# Reading a Binder Interface: A Minibinder on a Streptomyces HEPN-Domain Protein

## The starting design and how it sits

The target is a RiboL-PSP-HEPN domain-containing protein from Streptomyces; the chain shown may be one domain of it.

Target sequence: MKVKPEISSLFGFAGAAIDNPSLAFLSYYQILEYYLPLAVKRKALREIGKEVSDPLFDKSNPESLMRVLSLGERSFHGTESSQLRTLVEECVRAKKIEGFVSGPEESEHFGKRGPIKGVGTVSVNNKQQTLGTQVADRVYAIRNRIVHAKDDPKYDDAPPILPQSVEADALGPDISLVRFLASEVILDVQGGL

The binder is a 63-residue minibinder.

Starting design: MKEIPPFDFSKYKNKKITIKELKAKAKEAYDKYENDEGFSEDLKDILTIYVLEAQSKGFEIID

In silico complex, binder last:
Amino acid sequence: MKVKPEISSLFGFAGAAIDNPSLAFLSYYQILEYYLPLAVKRKALREIGKEVSDPLFDKSNPESLMRVLSLGERSFHGTESSQLRTLVEECVRAKKIEGFVSGPEESEHFGKRGPIKGVGTVSVNNKQQTLGTQVADRVYAIRNRIVHAKDDPKYDDAPPILPQSVEADALGPDISLVRFLASEVILDVQGGL
Amino acid sequence: MKEIPPFDFSKYKNKKITIKELKAKAKEAYDKYENDEGFSEDLKDILTIYVLEAQSKGFEIID
Repeated sequence: MKVKPEISSLFGFAGAAIDNPSLAFLSYYQILEYYLPLAVKRKALREIGKEVSDPLFDKSNPESLMRVLSLGERSFHGTESSQLRTLVEECVRAKKIEGFVSGPEESEHFGKRGPIKGVGTVSVNNKQQTLGTQVADRVYAIRNRIVHAKDDPKYDDAPPILPQSVEADALGPDISLVRFLASEVILDVQGGL
Repeated sequence: MKEIPPFDFSKYKNKKITIKELKAKAKEAYDKYENDEGFSEDLKDILTIYVLEAQSKGFEIID
């Protein structure tokens, strides 16, 4: 197994950033960000492969070709949040997410709102969203709170996470979550060890 | 949640380590902690962390 130097350096840097929770989080998030295009491409190629392998696919039929074109176009028009959901669903084993969030302290932290405002809870009992979607959305929301990003004015009026605040002090489990996601993505991309 | 124990690289002065050594140490950590409350990492998770730690410290991982 050989991980790209820029990725292993980011992972080591984030692990050493103990005095700055926001920086640690962002450094692990940057690893996820690096792999977003790979995950989107992997899913698109799989979907196209299923389409062209369908017995009803006909390369002489314009409707069959338009379905392939449509699958490719969706891959290039996704938002970062949708790409992050794709990354987690493609590269992170659902059973490992369940194990991570089901610990006694983890279920208490992720299963309740607060102290970090503007982020969704994560619960194995949510029947409307997969755990992968829930953790992707939570991680994306925290990233936006840290960078104070205004990607969408409708959703991004929350103040930044202030240093030494209750919110910053509560980042520990979320740093562990994004580190876990990054390590699982690296494991998947390297074809396992 | 129980953290994966760190790998001690101090005895590898030439900055080279085999993948076999990393796997053996990951297995040792897994066997020691697999039954501890809150420990959910499998062998592949531990090995991935040790590979990342080795590479971040400039080690060459050899076969």

The structures and the outcomes below are all computed, not measured, so whether any of these designs really binds is unknown.

The starting design meets the target mostly through its second helix and the loop just before it. Along the helix, binder L52 sits among target V3, S8, F11 and I186, I49 rests on F11, K44 and T48 lie against L187, L47 meets L193, and V51 meets M1. Binder Q55 adds an H-bond to the backbone of target V3. At the loop end the character is polar: binder D42 and D45 form salt bridges with target R93 and K96, although D45 also lies near target E184, a like charge. The backbone of binder S40 H-bonds to K96. Far from the helix, binder M1 packs against target F100, and its backbone H-bonds to E106.

Each mutant below is compared with the running best, which at first is this design.

## K44V and V51F

This mutant carries two helix substitutions, K44V and V51F, and its computed binding goes down. The running best is unchanged. Before the change, K44 lies along target L187 and V51 touches target M1. Afterwards the model cannot place the binder with confidence, so no new contacts can be read. Valine is shorter than lysine and phenylalanine bulkier than valine, so a poorer fit at either site is plausible, but the pair cannot be separated.

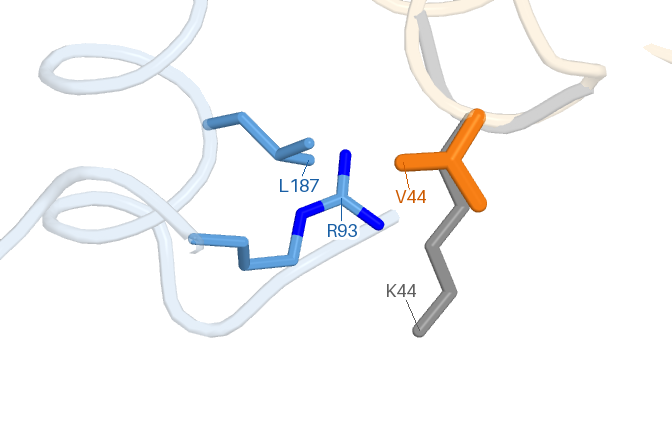
K44V, with the mutant laid onto the earlier design's pose, near target R93 and L187; the old side chain is gray, the new one orange and the target's residues blue. Only one of the repeated predictions is pictured each time, with dashes for its possible hydrogen bonds; the discussion ignores those that don't recur across predictions.

## D42N and L52A

With D42N in the loop and L52A in the helix, predicted affinity shows no real change, and the running best stays. N42 loses the salt bridges to target R93 and K96, as expected when a charge is removed. A52 still touches S8 and I186, now with I7, but no longer V3 or F11. The binder also settles in a different pose, so the level result does not show that either original side chain is dispensable in the old one.

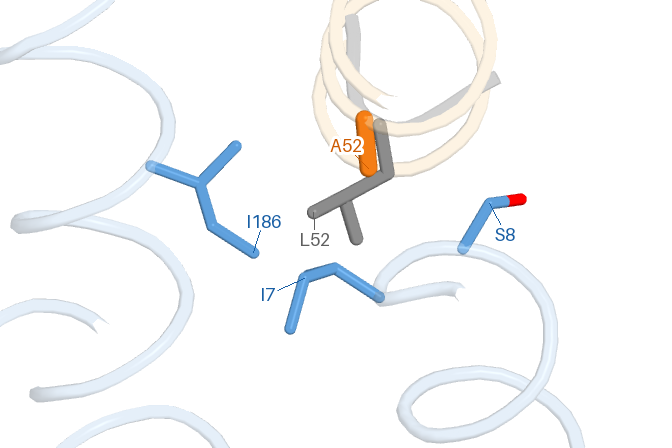
L52A, with the old binder laid onto the new pose, near target I7, S8 and I186.

## S40K and D45W

The substitutions S40K and D45W together bring a predicted gain, and this mutant becomes the running best. D45 gives up its salt bridges to target R93 and K96, but also its closeness to E184. In its place W45 packs on target S183 and L187 and H-bonds to S183. K40 makes no lasting contact of its own, and the S40 backbone H-bond is gone. Nearby, T48 now rests on I186, while I49 loosens from F11. A likely reason for the gain is that a large aromatic covers more of this surface than a short acid, though S40K came along with it.

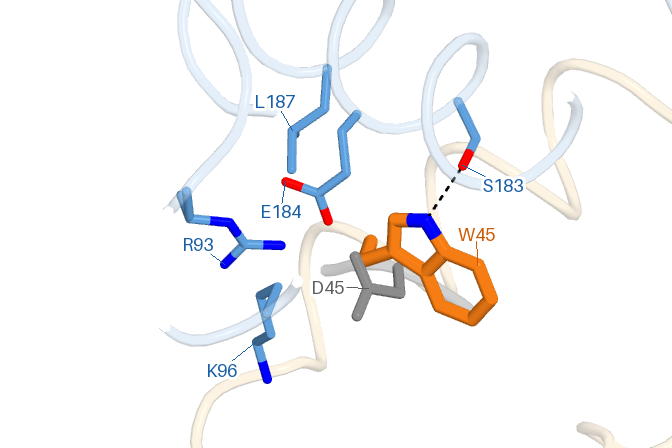
D45W near target R93, K96, S183, E184 and L187.

## K40D and S56N

K40D and S56N are strongly disfavored by the calculation, and neither is kept. K40 had no settled partner on the target, and S56 only grazed S8 and G12. The mutant has no reliable pose. The earlier contacts do not explain so large a loss; the charge reversal at 40 and the bulkier side chain at 56 are both possible contributors.

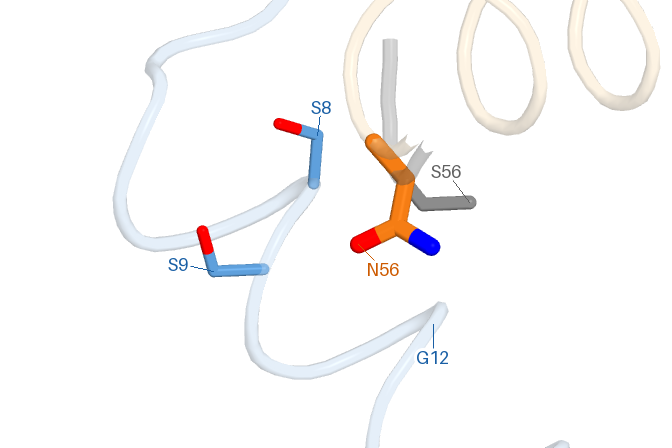
S56N near target S8, S9 and G12.

## L47F, I49V and S56A

Three helix substitutions, L47F, I49V and S56A, come with a large predicted loss, so the running best stands. In that design L47 has no firm contact, while I49 lightly touches target F11, R179 and S183, and S56 lightly touches S8 and G12. The mutant is not placed reliably. These are modest changes in size at lightly used positions, and the contacts do not say which one matters.

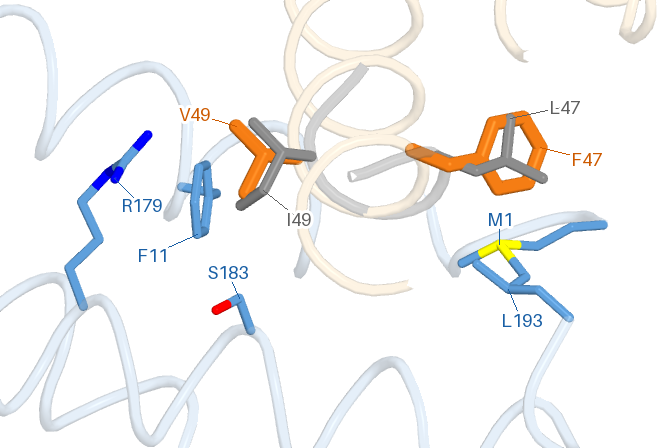
I49V and L47F near target M1, F11, R179, S183 and L193.

## G38W, T48F and Q55W

Here G38W, T48F and Q55W bring three large aromatics at once, and computed binding drops sharply. The running best is retained. G38 was clear of the target, T48 packed on I186, and Q55 both packed on V3 and H-bonded to its backbone. No trustworthy pose replaces these. Crowding is a reasonable inference, since every new side chain is much larger than the old one, but the blame cannot be divided.

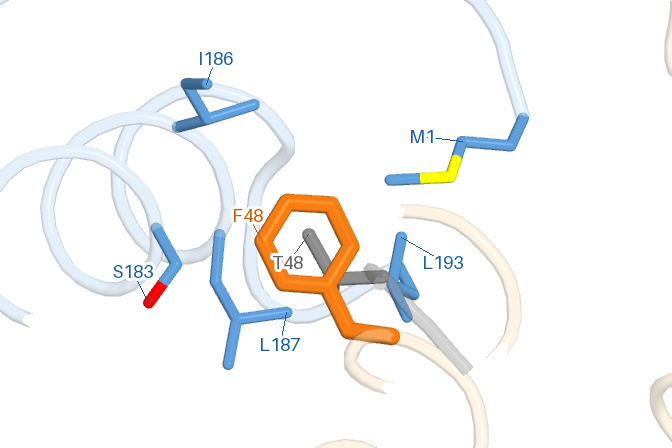
T48F near target M1, S183, I186, L187 and L193.

## L47P and I61L

L47P in the second helix, paired with I61L in the second strand, is predicted to impair binding severely. The running best does not move. Neither original residue holds a lasting target contact, so the interface itself offers no explanation. Proline commonly disrupts a helix, and this helix carries most of the interface, which makes L47P the likelier culprit, though not a proven one.

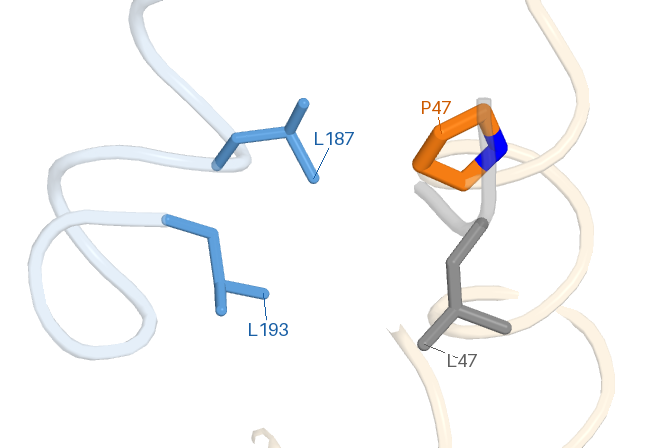
L47P near target L187 and L193.

## I17V, D42A and W45D

This mutant combines I17V, D42A and W45D, and its predicted affinity decreases greatly; none of the three is carried forward. I17 lies away from the target. D42 held salt bridges with target R93 and K96, which alanine cannot form. W45 packed on S183 and L187 and H-bonded to S183, and D45 restores the starting residue. With no dependable pose, the likely reason is the combined loss of a charge and an aromatic surface.

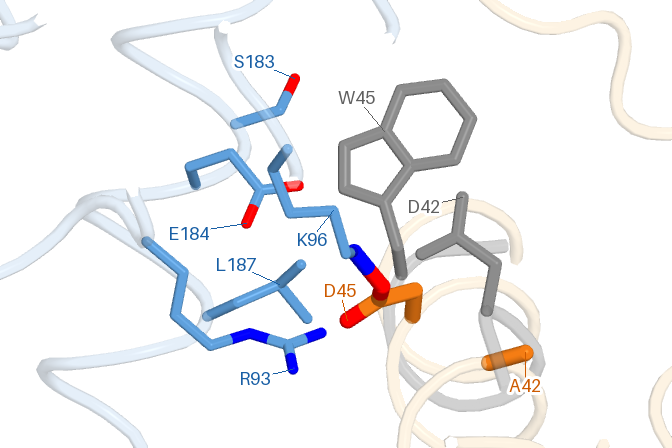
W45D and D42A near target R93, K96, S183, E184 and L187.

## T48V and S56Q

T48V and S56Q together are heavily disfavored by the calculation, leaving the running best in place. T48 had packed on target I186, a greasy neighbor that valine should suit at least as well. S56 had only a light touch on S8 and G12, where glutamine is considerably larger. The mutant's pose is uncertain, so its contacts cannot settle which substitution is at fault.

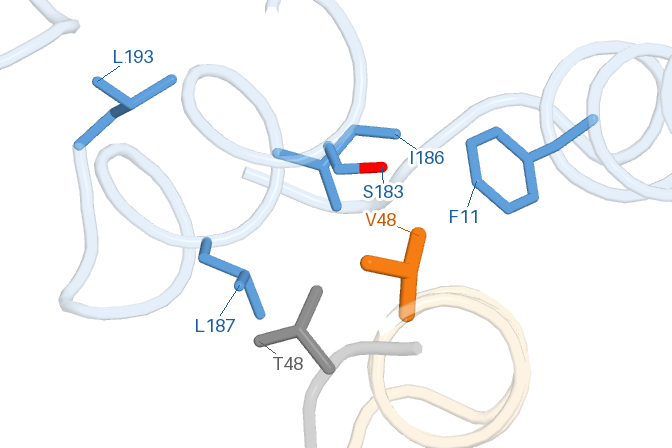
T48V near target F11, S183, I186, L187 and L193.

## Q55I and I61V

Q55I and I61V produce another large predicted loss, and the running best remains. I61 does not engage the target. Q55 does, packing on V3 and H-bonding to its backbone through the side chain. Isoleucine has no polar group to make that H-bond, a plausible part of the loss, although the binder is no longer placed with confidence and I61V is present too.

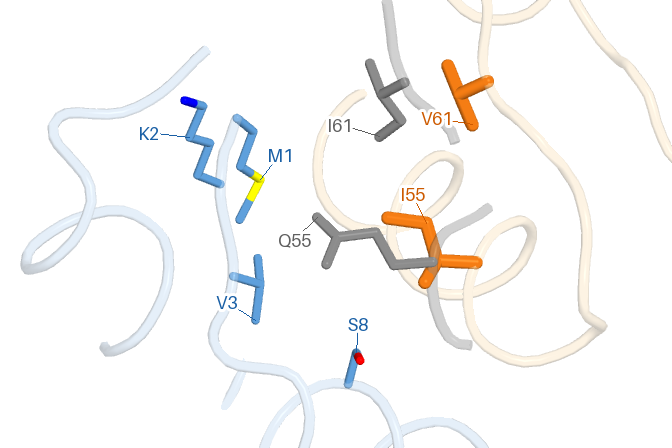
Q55I and I61V near target M1, K2, V3 and S8.

## A29I and T48V

With A29I in the first helix and T48V in the second, the mutant is predicted to improve binding and becomes the running best. Residue 29 has no firm target contact before or after. At 48, threonine packed only on target I186, whereas valine packs on I186, L187 and L193. A nonpolar side chain plausibly suits this nonpolar patch better. The same T48V fared badly beside S56Q, so its partners matter, and A29I may contribute in a way the contacts do not show.

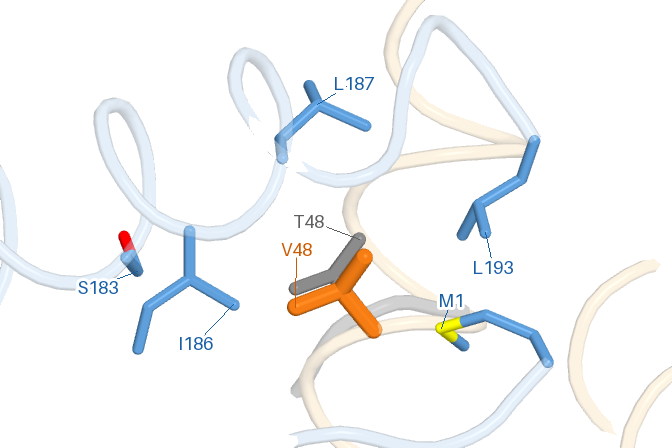
T48V near target M1, S183, I186, L187 and L193.

## K13T, K23R and E41Y

K13T, K23R and E41Y together give a further predicted gain, and all three are carried forward. T13 does not meet the target, and R23 only brushes L193. The clearer change is at 41: glutamate had lightly touched target R93, while tyrosine H-bonds to R179. Around it, binder E3 gains a salt bridge with R179, and K40 now packs on F100 and H-bonds to the backbone of G99. In exchange, D42 loses R93 and V48 loses I186. The new polar contacts plausibly outweigh those losses, but E41Y cannot be credited alone.

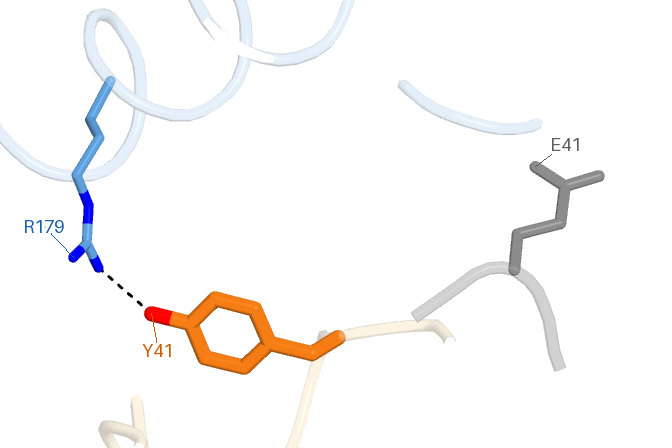
E41Y, with the old binder laid onto the new pose, near target R179.

## I4V, N35D and W45D

I4V, N35D and W45D leave computed binding about level, and the running best is kept. By now W45 packs on target F100, F180 and S183 and H-bonds to S183. D45 trades this for salt bridges with R93 and K96, again near the like charge of E184. V4 skims R179, and D35 stays clear of the target. Elsewhere, Y41 loses R179, while M1 packs on E106, E3 H-bonds to S176 and the K40 backbone H-bonds to K96. One kind of interface seems to be exchanged for another of similar predicted worth.

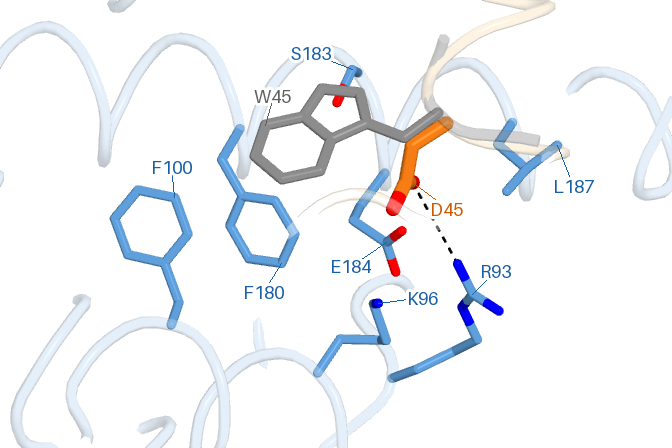
W45D near target R93, K96, F100, F180, S183, E184 and L187.

## I19L and I49Y

The pair I19L and I49Y is predicted to impair binding badly, so the running best holds. I19 makes no lasting target contact, while I49 packs on target F11. Tyrosine is larger than isoleucine and carries a polar hydroxyl, so it may fit poorly there. The mutant has no reliable pose to confirm this.

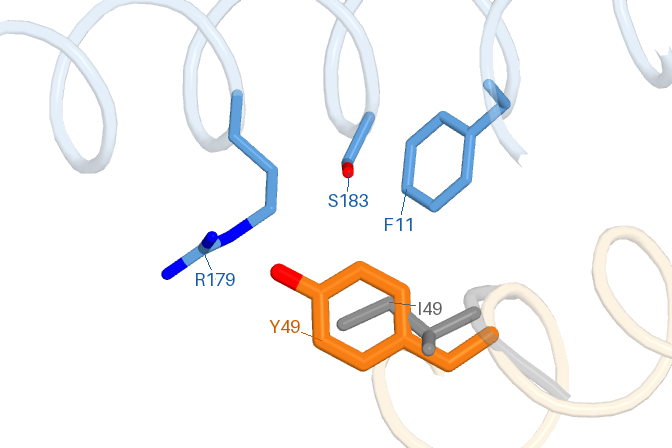
I49Y near target F11, R179 and S183.

## K40H, D42W and W45V

K40H, D42W and W45V change three neighboring contact positions, and computed binding falls steeply. The running best is untouched. K40 had H-bonds to the backbones of target G99 and S102, packing on F100 and E106, and a salt bridge with E106. D42 had its salt bridge with K96, and W45 its packing on F100, F180 and S183 plus an H-bond to S183. The new placement is not dependable. The likely reason is the loss of the D42 charge and much of the W45 surface, with K40H possibly adding to it.

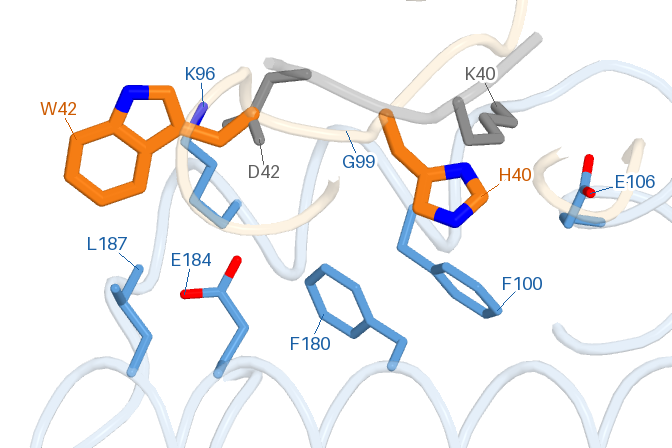
K40H and D42W near target K96, G99, F100, E106, F180, E184 and L187.

## I17V and I49Y

I17V and I49Y are strongly disfavored by the calculation, and the running best carries on unchanged. I17 sits off the interface and changes only slightly in size. I49 again gives up its place on target F11 to tyrosine, and again the binder is not confidently placed. The repeat with a different partner raises suspicion of I49Y without isolating it.

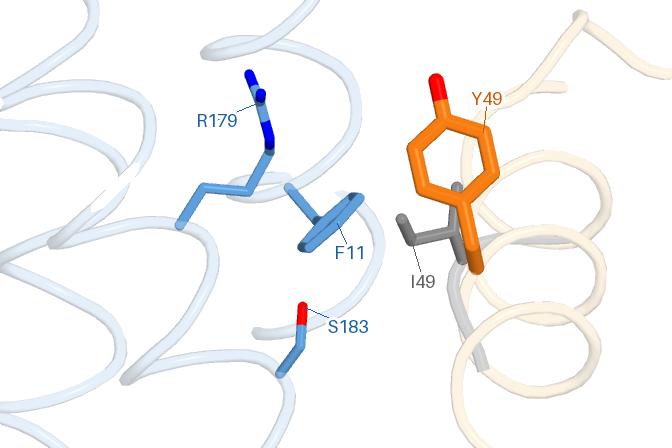
I49Y near target F11, R179 and S183.

## W45D and I49Y

W45D and I49Y together cause a large predicted loss, and the running best stays. This time the contacts can be read. D45 forms a salt bridge with target R179 in place of the packing and H-bond of W45, and Y49 packs on F11 and G12. The pose shifts: M1 leaves F100 for G15, E3 loses R179 and K40 loses the backbone of G99, while K44 gains a salt bridge with E184 and V48 gains F11. Y49 can therefore touch F11, but the bulkier side chain may favor a placement that costs contacts elsewhere.

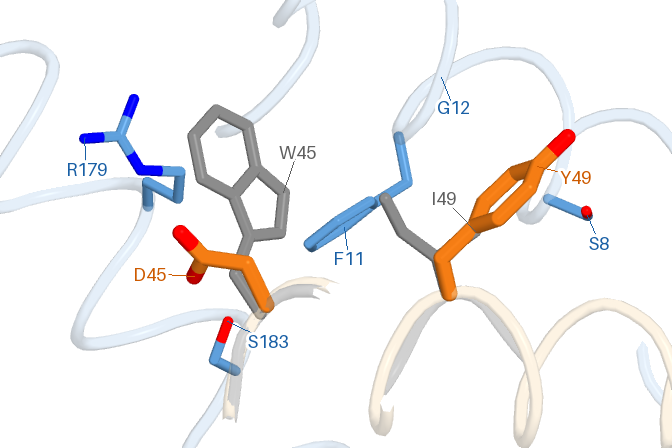
W45D and I49Y, with the old binder laid onto the new pose, near target S8, F11, G12, R179 and S183.

## The best design

The overall best is the mutant that added K13T, K23R and E41Y, on top of S40K, D45W, A29I and T48V. Its predicted affinity is far above that of the starting design, and its modelled interface is confident.

Best design: MKEIPPFDFSKYTNKKITIKELRAKAKEIYDKYENDEGFKYDLKWILVIYVLEAQSKGFEIID

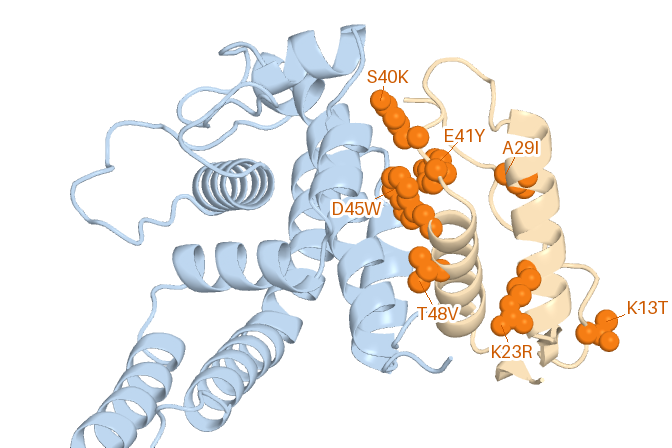
The whole final complex, with the target pale blue, the binder pale orange, and the side chains that differ from the start shown as orange spheres.

## What this target wants from a binder

The predictions favor a mostly nonpolar helix face flanked by well-placed charges. On the binder, L52 and I49 serve the target patch around F11, and V48 serves S183, L187 and L193. Position 49 looks particularly demanding: every mutant with tyrosine there does far worse, as does the one with valine, though always with a partner. Position 48 accepts threonine or valine, while phenylalanine appears only in a failing trio. L52A holds level only in a different pose, so it says little about this one.

At 45, a large aromatic that can also H-bond suits target F100, F180 and S183. Aspartate is a possible alternative, level in one mutant but part of large losses in others. At 55, keep a side chain that can H-bond to the backbone of V3: both nonpolar-leaning replacements, tryptophan and isoleucine, sit in mutants that fare far worse.

Charge should follow the target's own. An acid at 42 answers K96, and one at 3 answers R179, which Y41 also meets. A lysine at 40 reaches E106 and the backbone of G99 and S102; aspartate and histidine there both appear in large losses.

Avoid proline in the second helix, and be wary of added bulk along it. Be cautious even at 56, where contact is slight but every mutant changing it loses heavily. Most of these substitutions came in groups, so the natural next step is to test them one at a time.